# Side-chain swaps in a nanobody against a FeoA-like domain

The target was the ferrous iron transporter FeoA-like domain-containing protein from Halobacteriaceae.

Target sequence: MNSSEESGTVVAEMEAGQTGRIERVGAEIRKQVTSMGVRPGQELEFHTKQPFNGPVVVSVGHSMTSLSREYARQIIVSLE

Starting nanobody, numbered sequentially along its chain: QVQLVETGGGLVQAGGSLRLSCAASGRSISGYIMAWFRQAPGTEREFVALIYTDGGTRYADSVKGRFVISRDNDKNMAYLQMNSLKSEDTAIYYCGAVHSRDVDGLFEPEGYRYWGQGTQVTVSS

Co-folded model of the target and the binder:
């Protein structure tokens, strides 16, 4: 798992057990994911990624949620 | 620094096919989202297709089902297979790239950091 010091890490490229603070959410998905608690400043923990372009399972804050791969490609975290 | 060079444009009859290539140098494209945009005279550069680092793709509605974007990270190449071409597809086609960590605004030209010079595609009736 690689990250840039200033650019962060893409959620779709995280590995199981990694955690990070959400830094940025892509403009195209921002409205939809905000209702799921996905917003800058929230903590995110990556649990698993389903195969064949399937969703990823993460925890955001205190809630576990499933994100489409498309959404996960547009959420950037700063790894902790 | 990533340098991009498009090739494969030309003149083709409506209903025909062309394959565009985008050769990258300077860095591996394996961490980059690659995209094709096009610009007809008197218009803004418009989104055609993109391919994520993991191979997932998105297409503009006007080309869906006719165009196929692909990548070959080992050769540092991206491609656009264009089938069932129409006169409306006539444009200069540009290859663009942005690192996956820098994603924002992928369907707009401003979402991409690196661009090629473009290659002309002309579809005759």
């Amino acid at each position: 798992m690689n990250s840039s010091e200033e650019s962060g890490t893409v959620v779709a490229e995280m590995e199981a057990g990694q955690t990070g603070r959400i830094e940025r959410v892509g403009a195209e998905i921002r409205k939809q994911v905000t209702s799921m608690g996905v917003r800058p400043g929230q903590e995110l923990e990556f649990h698993t990624k389903q195969p064949f372009n399937g969703p990823v399972v993460v925890s955001v804050g205190h809630s576990m949620t499933s994100l489409s791969r498309e959404y996960a490609r547009q959420i950037i975290v700063s790894l902790e | 620094q990533v340098q991009l060079v498009e090739t494969g444009g030309g003149l083709v009859q409506a209903g025909g096919s062309l394959r565009l290539s985008c050769a990258a140098s300077g860095r591996s494209i394996s961490g980059y989202i690659m995209a094709w945009f096009r610009q007809a005279p008197g218009t803004e550069r418009e989104f055609v297709a993109l391919i994520y680092t993991d191979g997932g793709t998105r297409y503009a509605d006007s080309v869906k089902g006719r165009f196929v974007i692909s990548r070959d990270n080992d050769k540092n190449m991206a491609y656009l297979q264009m089938n069932s071409l129409k006169s409306e597809d006539t444009a200069i086609y540009y290859c663009g790239a942005v690192h996956s960590r820098d994603v924002d605004g992928l369907f707009e030209p401003e979402g991409y950091r690196y661009w090629g010079q473009g290659t002309q595609v002309t579809v005759s009736s």

Every structure and every verdict on binding here came from prediction, with nothing measured.

Candidate 1. The swap R113Q, in the nanobody's CDR3, ranked about level with the starting sequence. Neither arginine nor glutamine kept a lasting contact with the target, which may be why removing the charge mattered little. The binder's Y52 and L106 picked up contacts with target Q74, to no clear benefit. The starting sequence remained the working design.

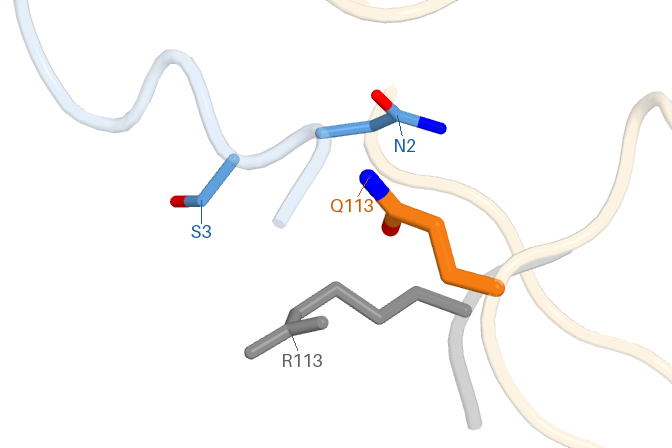
R113Q near target N2 and S3, with the old side chain in gray, the new one in orange and target residues in blue. Throughout, dashed lines are the polar contacts of just the one model drawn; the text follows the consensus of the predictions, so the two can differ.

Candidate 2. S100K, in CDR3, ranked better. Serine had hydrogen-bonded to E13, on a target helix. Lysine formed a salt bridge with that glutamate and lay against both it and target V10, probably helped by a long hydrocarbon stem that ends in a positive charge. The binder's R101 also gained contacts with target E5, and its D54 settled against target R73. The swap entered the working design.

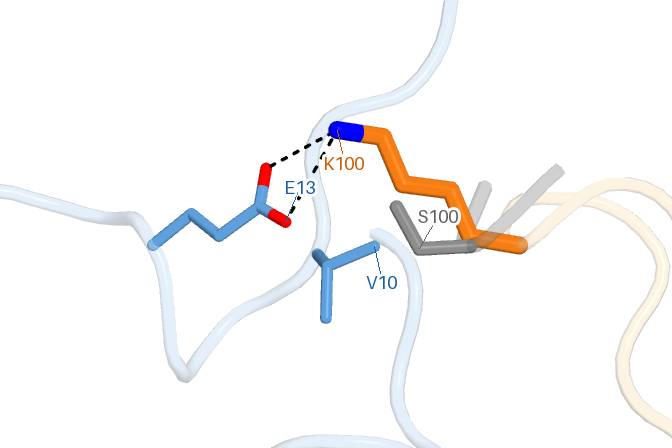
S100K with target V10 and E13.

Candidate 3. G56S, in CDR2, came out behind in the prediction. Glycine had only grazed target R73, whereas serine hydrogen-bonded to it. However, the binder's D54 lost its packing against that same arginine, and its L106 came away from target Q74. The new bond apparently did not repay the disturbance, and glycine was kept.

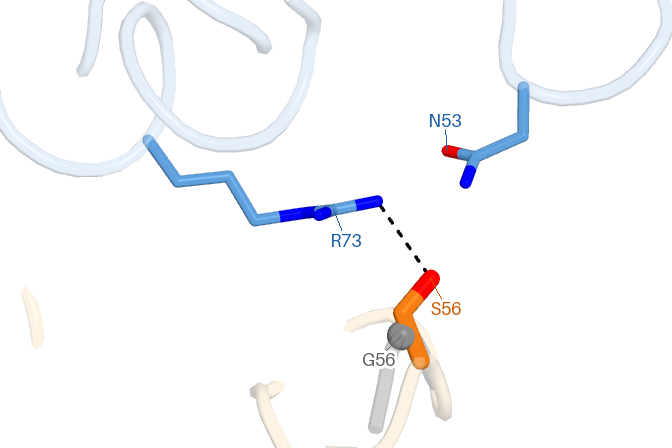
G56S with target N53 and R73.

Candidate 4. With R58N in CDR2, predicted affinity was far lower. Arginine had rested against E70, on a target helix, and formed a salt bridge with it. Asparagine is shorter and neutral, so it presumably could not replace that pairing. The variant could not be placed reliably on the target and was set aside.

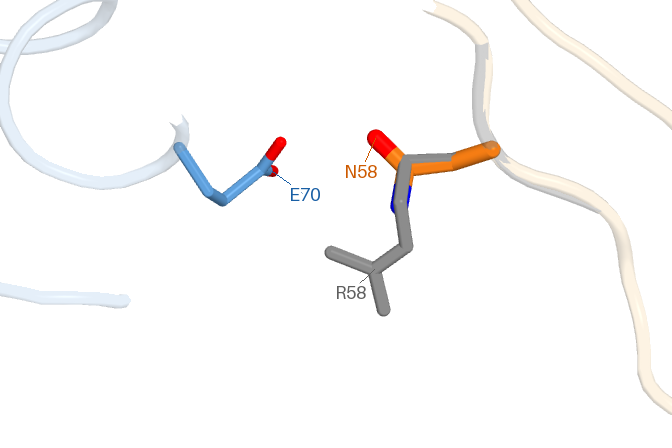
R58N near target E70, with the variant overlaid on the earlier design's pose.

Candidate 5. L106F, in CDR3, scored far below the working design. Leucine had touched target Q74 while its backbone hydrogen-bonded to target E28. Phenylalanine has the same backbone groups, so its larger, rigid ring was the likelier problem. No dependable binding arrangement emerged to confirm this, and leucine stayed.

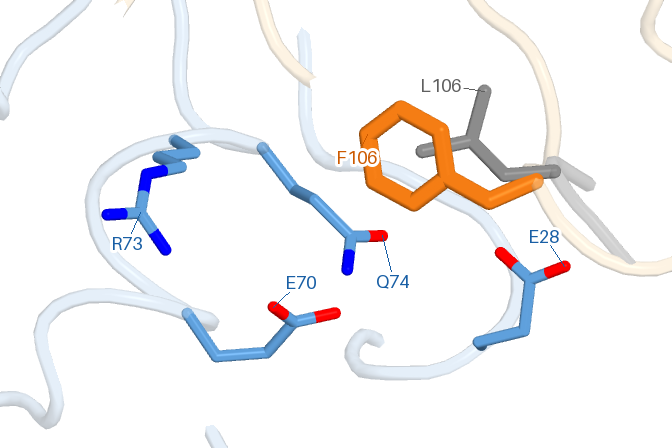
L106F overlaid on the earlier design's pose, among target E28, E70, R73 and Q74.

Candidate 6. R58G ranked worse. Removing this CDR2 side chain removed its salt bridge and packing with target E70, and glycine made no steady contact in their place. Over in CDR3, R101 also lost its contact with target E5 and a backbone hydrogen bond to target R24. The arginine, which was retained, may therefore have helped to seat the whole nanobody.

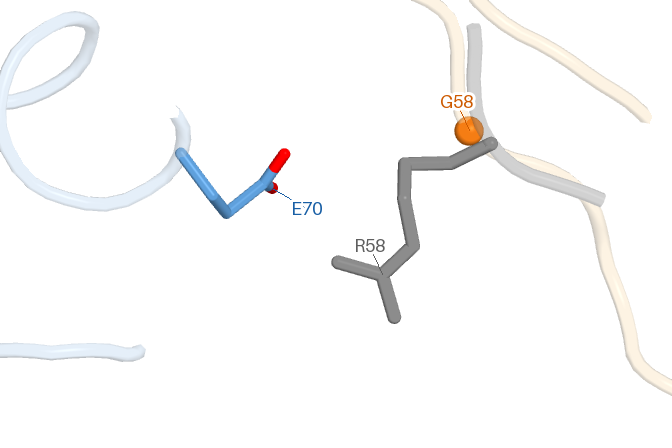
R58G with target E70.

Candidate 7. The CDR3 swap D104M came out far behind in the prediction. Aspartate had hydrogen-bonded to the backbone of target A27 and formed a salt bridge with R30, both in a helix. A carboxylate suits such a pairing of backbone and basic side chain, while the largely nonpolar methionine is a poor partner for either. The variant's placement was uncertain, and the swap was dropped.

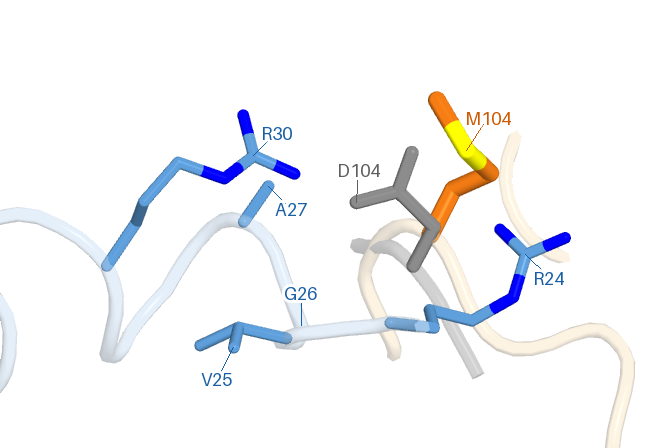
D104M overlaid on the earlier design's pose, beside target R24, V25, G26, A27 and R30.

Candidate 8. D102E, in CDR3, left predicted affinity essentially unchanged. Aspartate had brushed target R24, and the longer glutamate brushed target S4 instead. The binder's R58 gained a salt bridge to target E28, and its R101 a hydrogen bond to the backbone of target E6. Meanwhile, binder G105 and L106 lost their backbone bonds to E28, and L106 left target Q74. These shifts may have cancelled out, and the working design kept its aspartate.

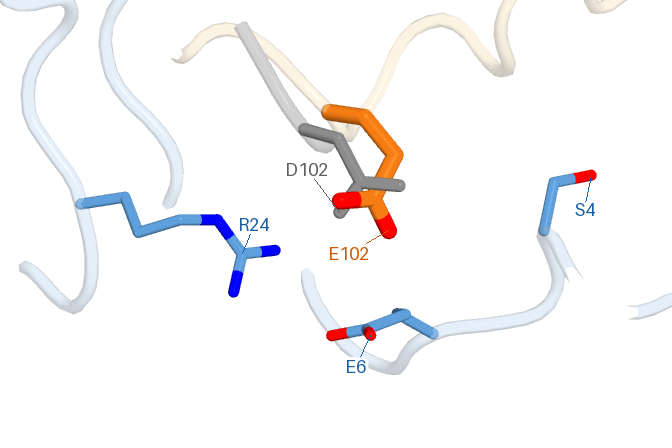
D102E with target S4, E6 and R24.

Candidate 9. K100Q, in CDR3, ranked far worse. Lysine had lain against target V10 and E13 and paired with the charge on E13. Glutamine could not form that salt bridge, and the model gave no trustworthy complex. Charge was probably only part of the explanation, since the neutral serine had supported an interface at the start. Lysine stayed.

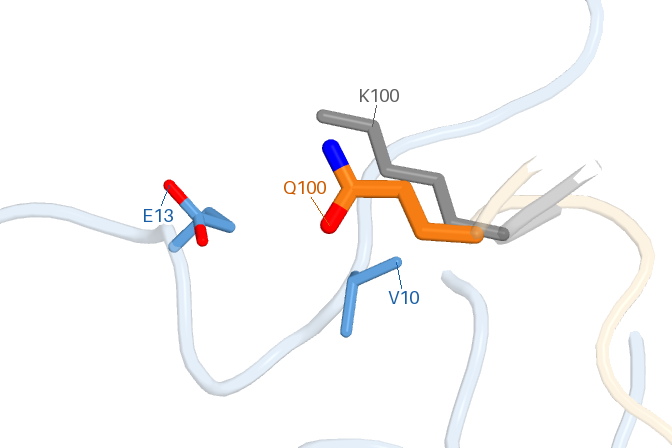
K100Q with target V10 and E13.

Candidate 10. For G56V, in CDR2, predicted affinity was far lower. Glycine had sat just within reach of target R73, but with valine the binding geometry could not be established. Together with the serine result, this suggested that the loop had little room for a side chain here, or needed a backbone shape that glycine adopts most easily. Glycine was again retained.

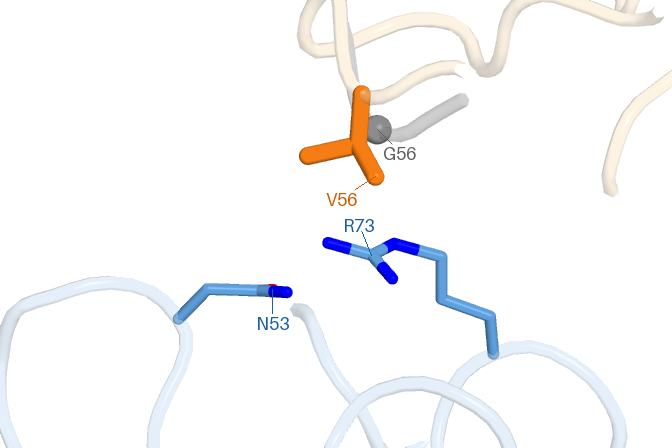
G56V with target N53 and R73.

Candidate 11. D54W, in CDR2, scored far below the working design. Aspartate had nestled against R73, on a target helix, and formed a salt bridge with it. Tryptophan can stack against arginine, but here it removed the negative charge and added much bulk. Either change could have explained the lack of a credible docked structure, and the swap was discarded.

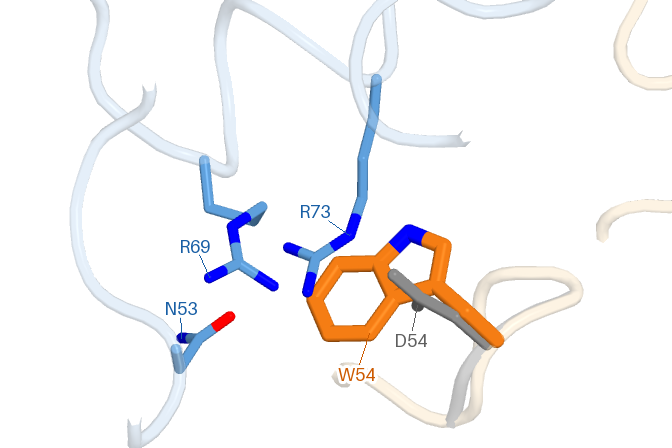
D54W overlaid on the earlier design's pose, near target N53, R69 and R73.

Candidate 12. Y52K, also in CDR2, ranked far worse. Tyrosine had hydrogen-bonded to target E70 and lain against both E70 and R73. Lysine might have paired with the glutamate, but it lacked the flat ring and would have brought a positive charge close to R73. The prediction offered no firm placement for it, and tyrosine remained.

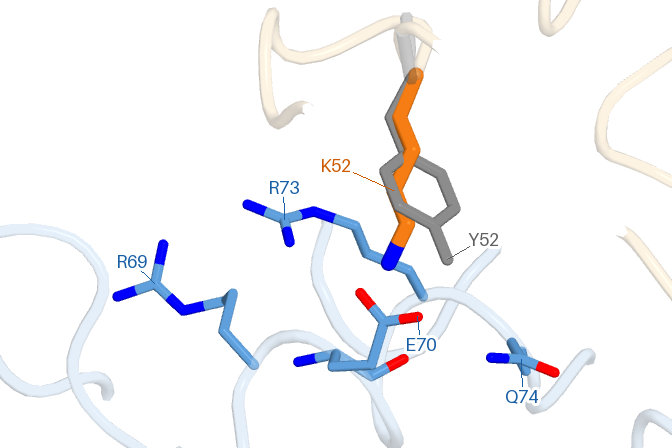
Y52K overlaid on the earlier design's pose, with target R69, E70, R73 and Q74.

Candidate 13. R58M came out behind in the prediction. Methionine kept a long side chain at this CDR2 position, but the nanobody sat differently, with M58 against target Q74 where arginine had paired with E70. Asparagine, glycine and methionine all lacked the positive charge and all fared worse, pointing to the salt bridge as the useful feature. Arginine was kept.

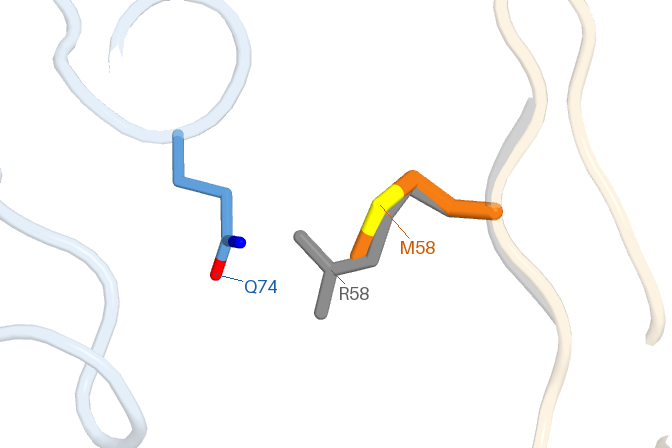
R58M with target Q74, with the old binder overlaid on the new pose.

Candidate 14. H99D, in CDR3, ranked far better. Histidine had rested against E5 in the target's N-terminal loop, whereas aspartate only skimmed E6. Bringing like charges together would normally be unfavorable, so this contact did not explain the result.

The neighboring R101 exchanged its contacts with target E5 for a hydrogen bond to the backbone of E6 and packing against I76, on a target strand. Binder R58 gained a salt bridge to target E28, while binder G105 lost its backbone bond to that residue. Reseating of the loop may have helped, although D102E had produced some of the same shifts without benefit. H99D joined S100K in the working design.

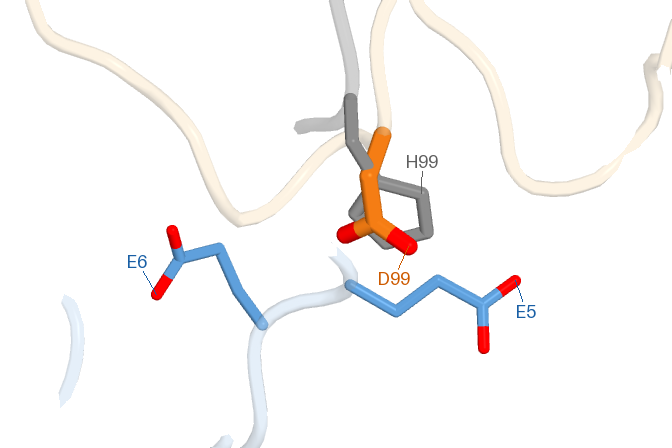
H99D with target E5 and E6.

Candidate 15. With V98K, at the base of CDR3, predicted affinity was higher. Neither valine nor lysine made a sustained contact with the target, and the only change elsewhere was the loss of a hydrogen bond between binder Y52 and target Q74. The contacts thus left the gain unexplained, though an effect on loop shape or overall charge was possible. The swap was carried forward.

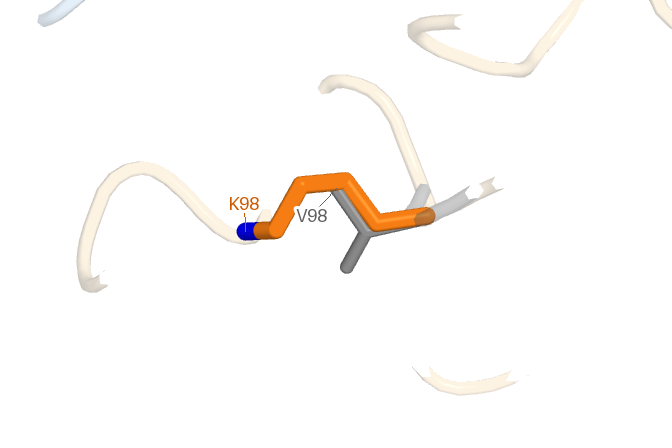
V98K, with no target residue near enough to be drawn.

Candidate 16. D54T, in CDR2, came out far behind in the prediction. Threonine was close to aspartate in size but could not reproduce its salt bridge with target R73, and no convincing complex was modelled. Since a small polar residue fared poorly just as tryptophan had, the missing charge looked a likelier common cause than bulk. Aspartate stayed.

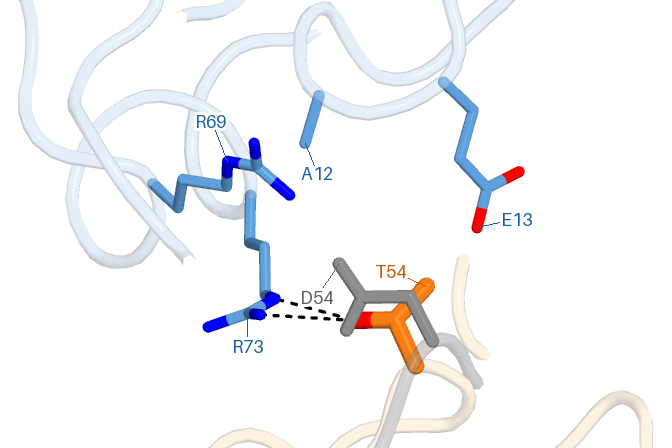
D54T with target A12, E13, R69 and R73.

Candidate 17. K100F, in CDR3, scored far below the working design. Phenylalanine kept the contact with target V10 and added one with T9, but gave up the packing and salt bridge with E13. Binder D54 now lay against E13, acid beside acid, and binder D99 left target E6. Nonpolar contact apparently could not make up for leaving the glutamate without its lysine partner, so K100 was retained.

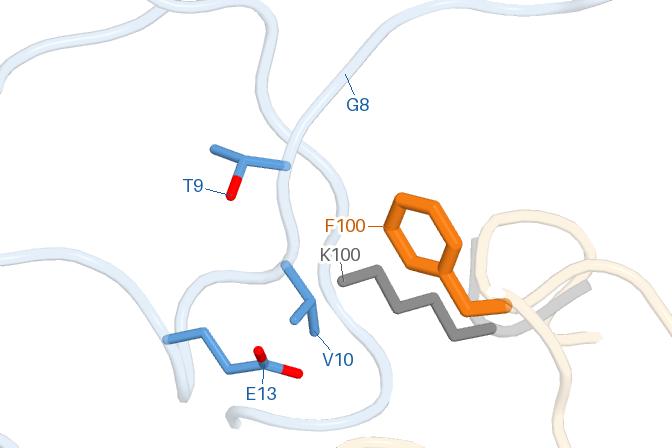
K100F with target G8, T9, V10 and E13.

Candidate 18. Predicted affinity was far lower with D54F, in CDR2. The phenyl ring rested against target E13, and the salt bridge and packing that aspartate had made with target R73 were gone. This agreed with the tryptophan and threonine results in suggesting that the position needed a negative charge facing R73. The working design was unchanged.

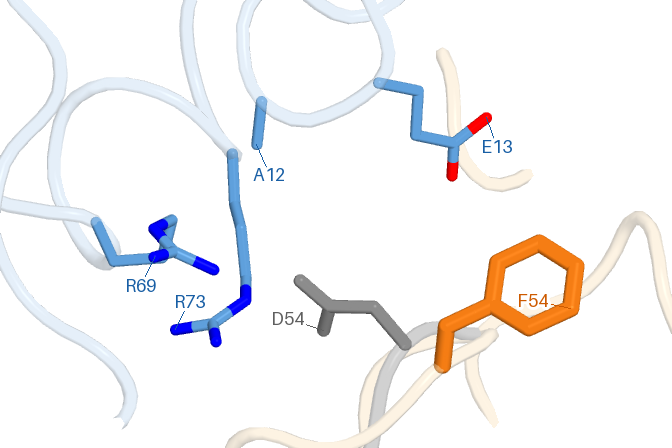
D54F with target A12, E13, R69 and R73.

Candidate 19. Y52I, in CDR2, ranked far worse. Isoleucine offered a nonpolar surface, but neither the hydroxyl that had bonded to target E70 nor the ring that had spanned E70 and R73. Its position on the target remained unresolved. Lysine had also lacked both features, so the trials could not separate their contributions. Tyrosine was kept.

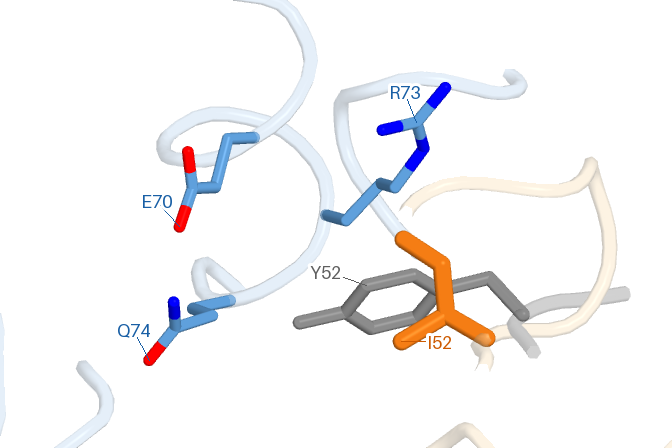
Y52I with target E70, R73 and Q74.

The best design overall was candidate 15, carrying V98K/H99D/S100K. It ranked far better than the start, and its interface was predicted with confidence.

Final sequence: QVQLVETGGGLVQAGGSLRLSCAASGRSISGYIMAWFRQAPGTEREFVALIYTDGGTRYADSVKGRFVISRDNDKNMAYLQMNSLKSEDTAIYYCGAKDKRDVDGLFEPEGYRYWGQGTQVTVSS

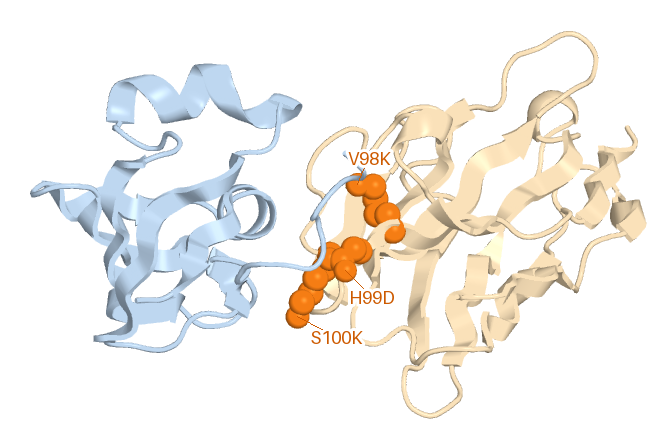
The final complex, with the target in pale blue, the binder in pale orange and the side chains that differ from the start as orange spheres.

The predictions favored a binder that met this target's charged helices with complementary side chains. In CDR2, that meant aspartate at 54 for target R73, arginine at 58 for target E70 and E28, and tyrosine at 52 lying across E70 and R73, with glycine left at 56. In CDR3, it meant lysine at 100 for target E13 and V10, aspartate at 104 for target R30 and the A27 backbone, and leucine at 106 against target Q74. K98 and D99 were also favored, for reasons their own contacts did not reveal.

Binder T53, R101, V103 and F107 contributed to the modelled interface but were never swapped, so their preferences remained unknown. Positions 102 and 113 each tolerated the one swap tried, although R113 paired with target E5 in the final model.

The predictions argued against neutral replacements for the charges at binder positions 54, 58, 100 and 104, against adding a side chain at 56, against giving up the tyrosine at 52, and against aromatic bulk at 54, 100 or 106.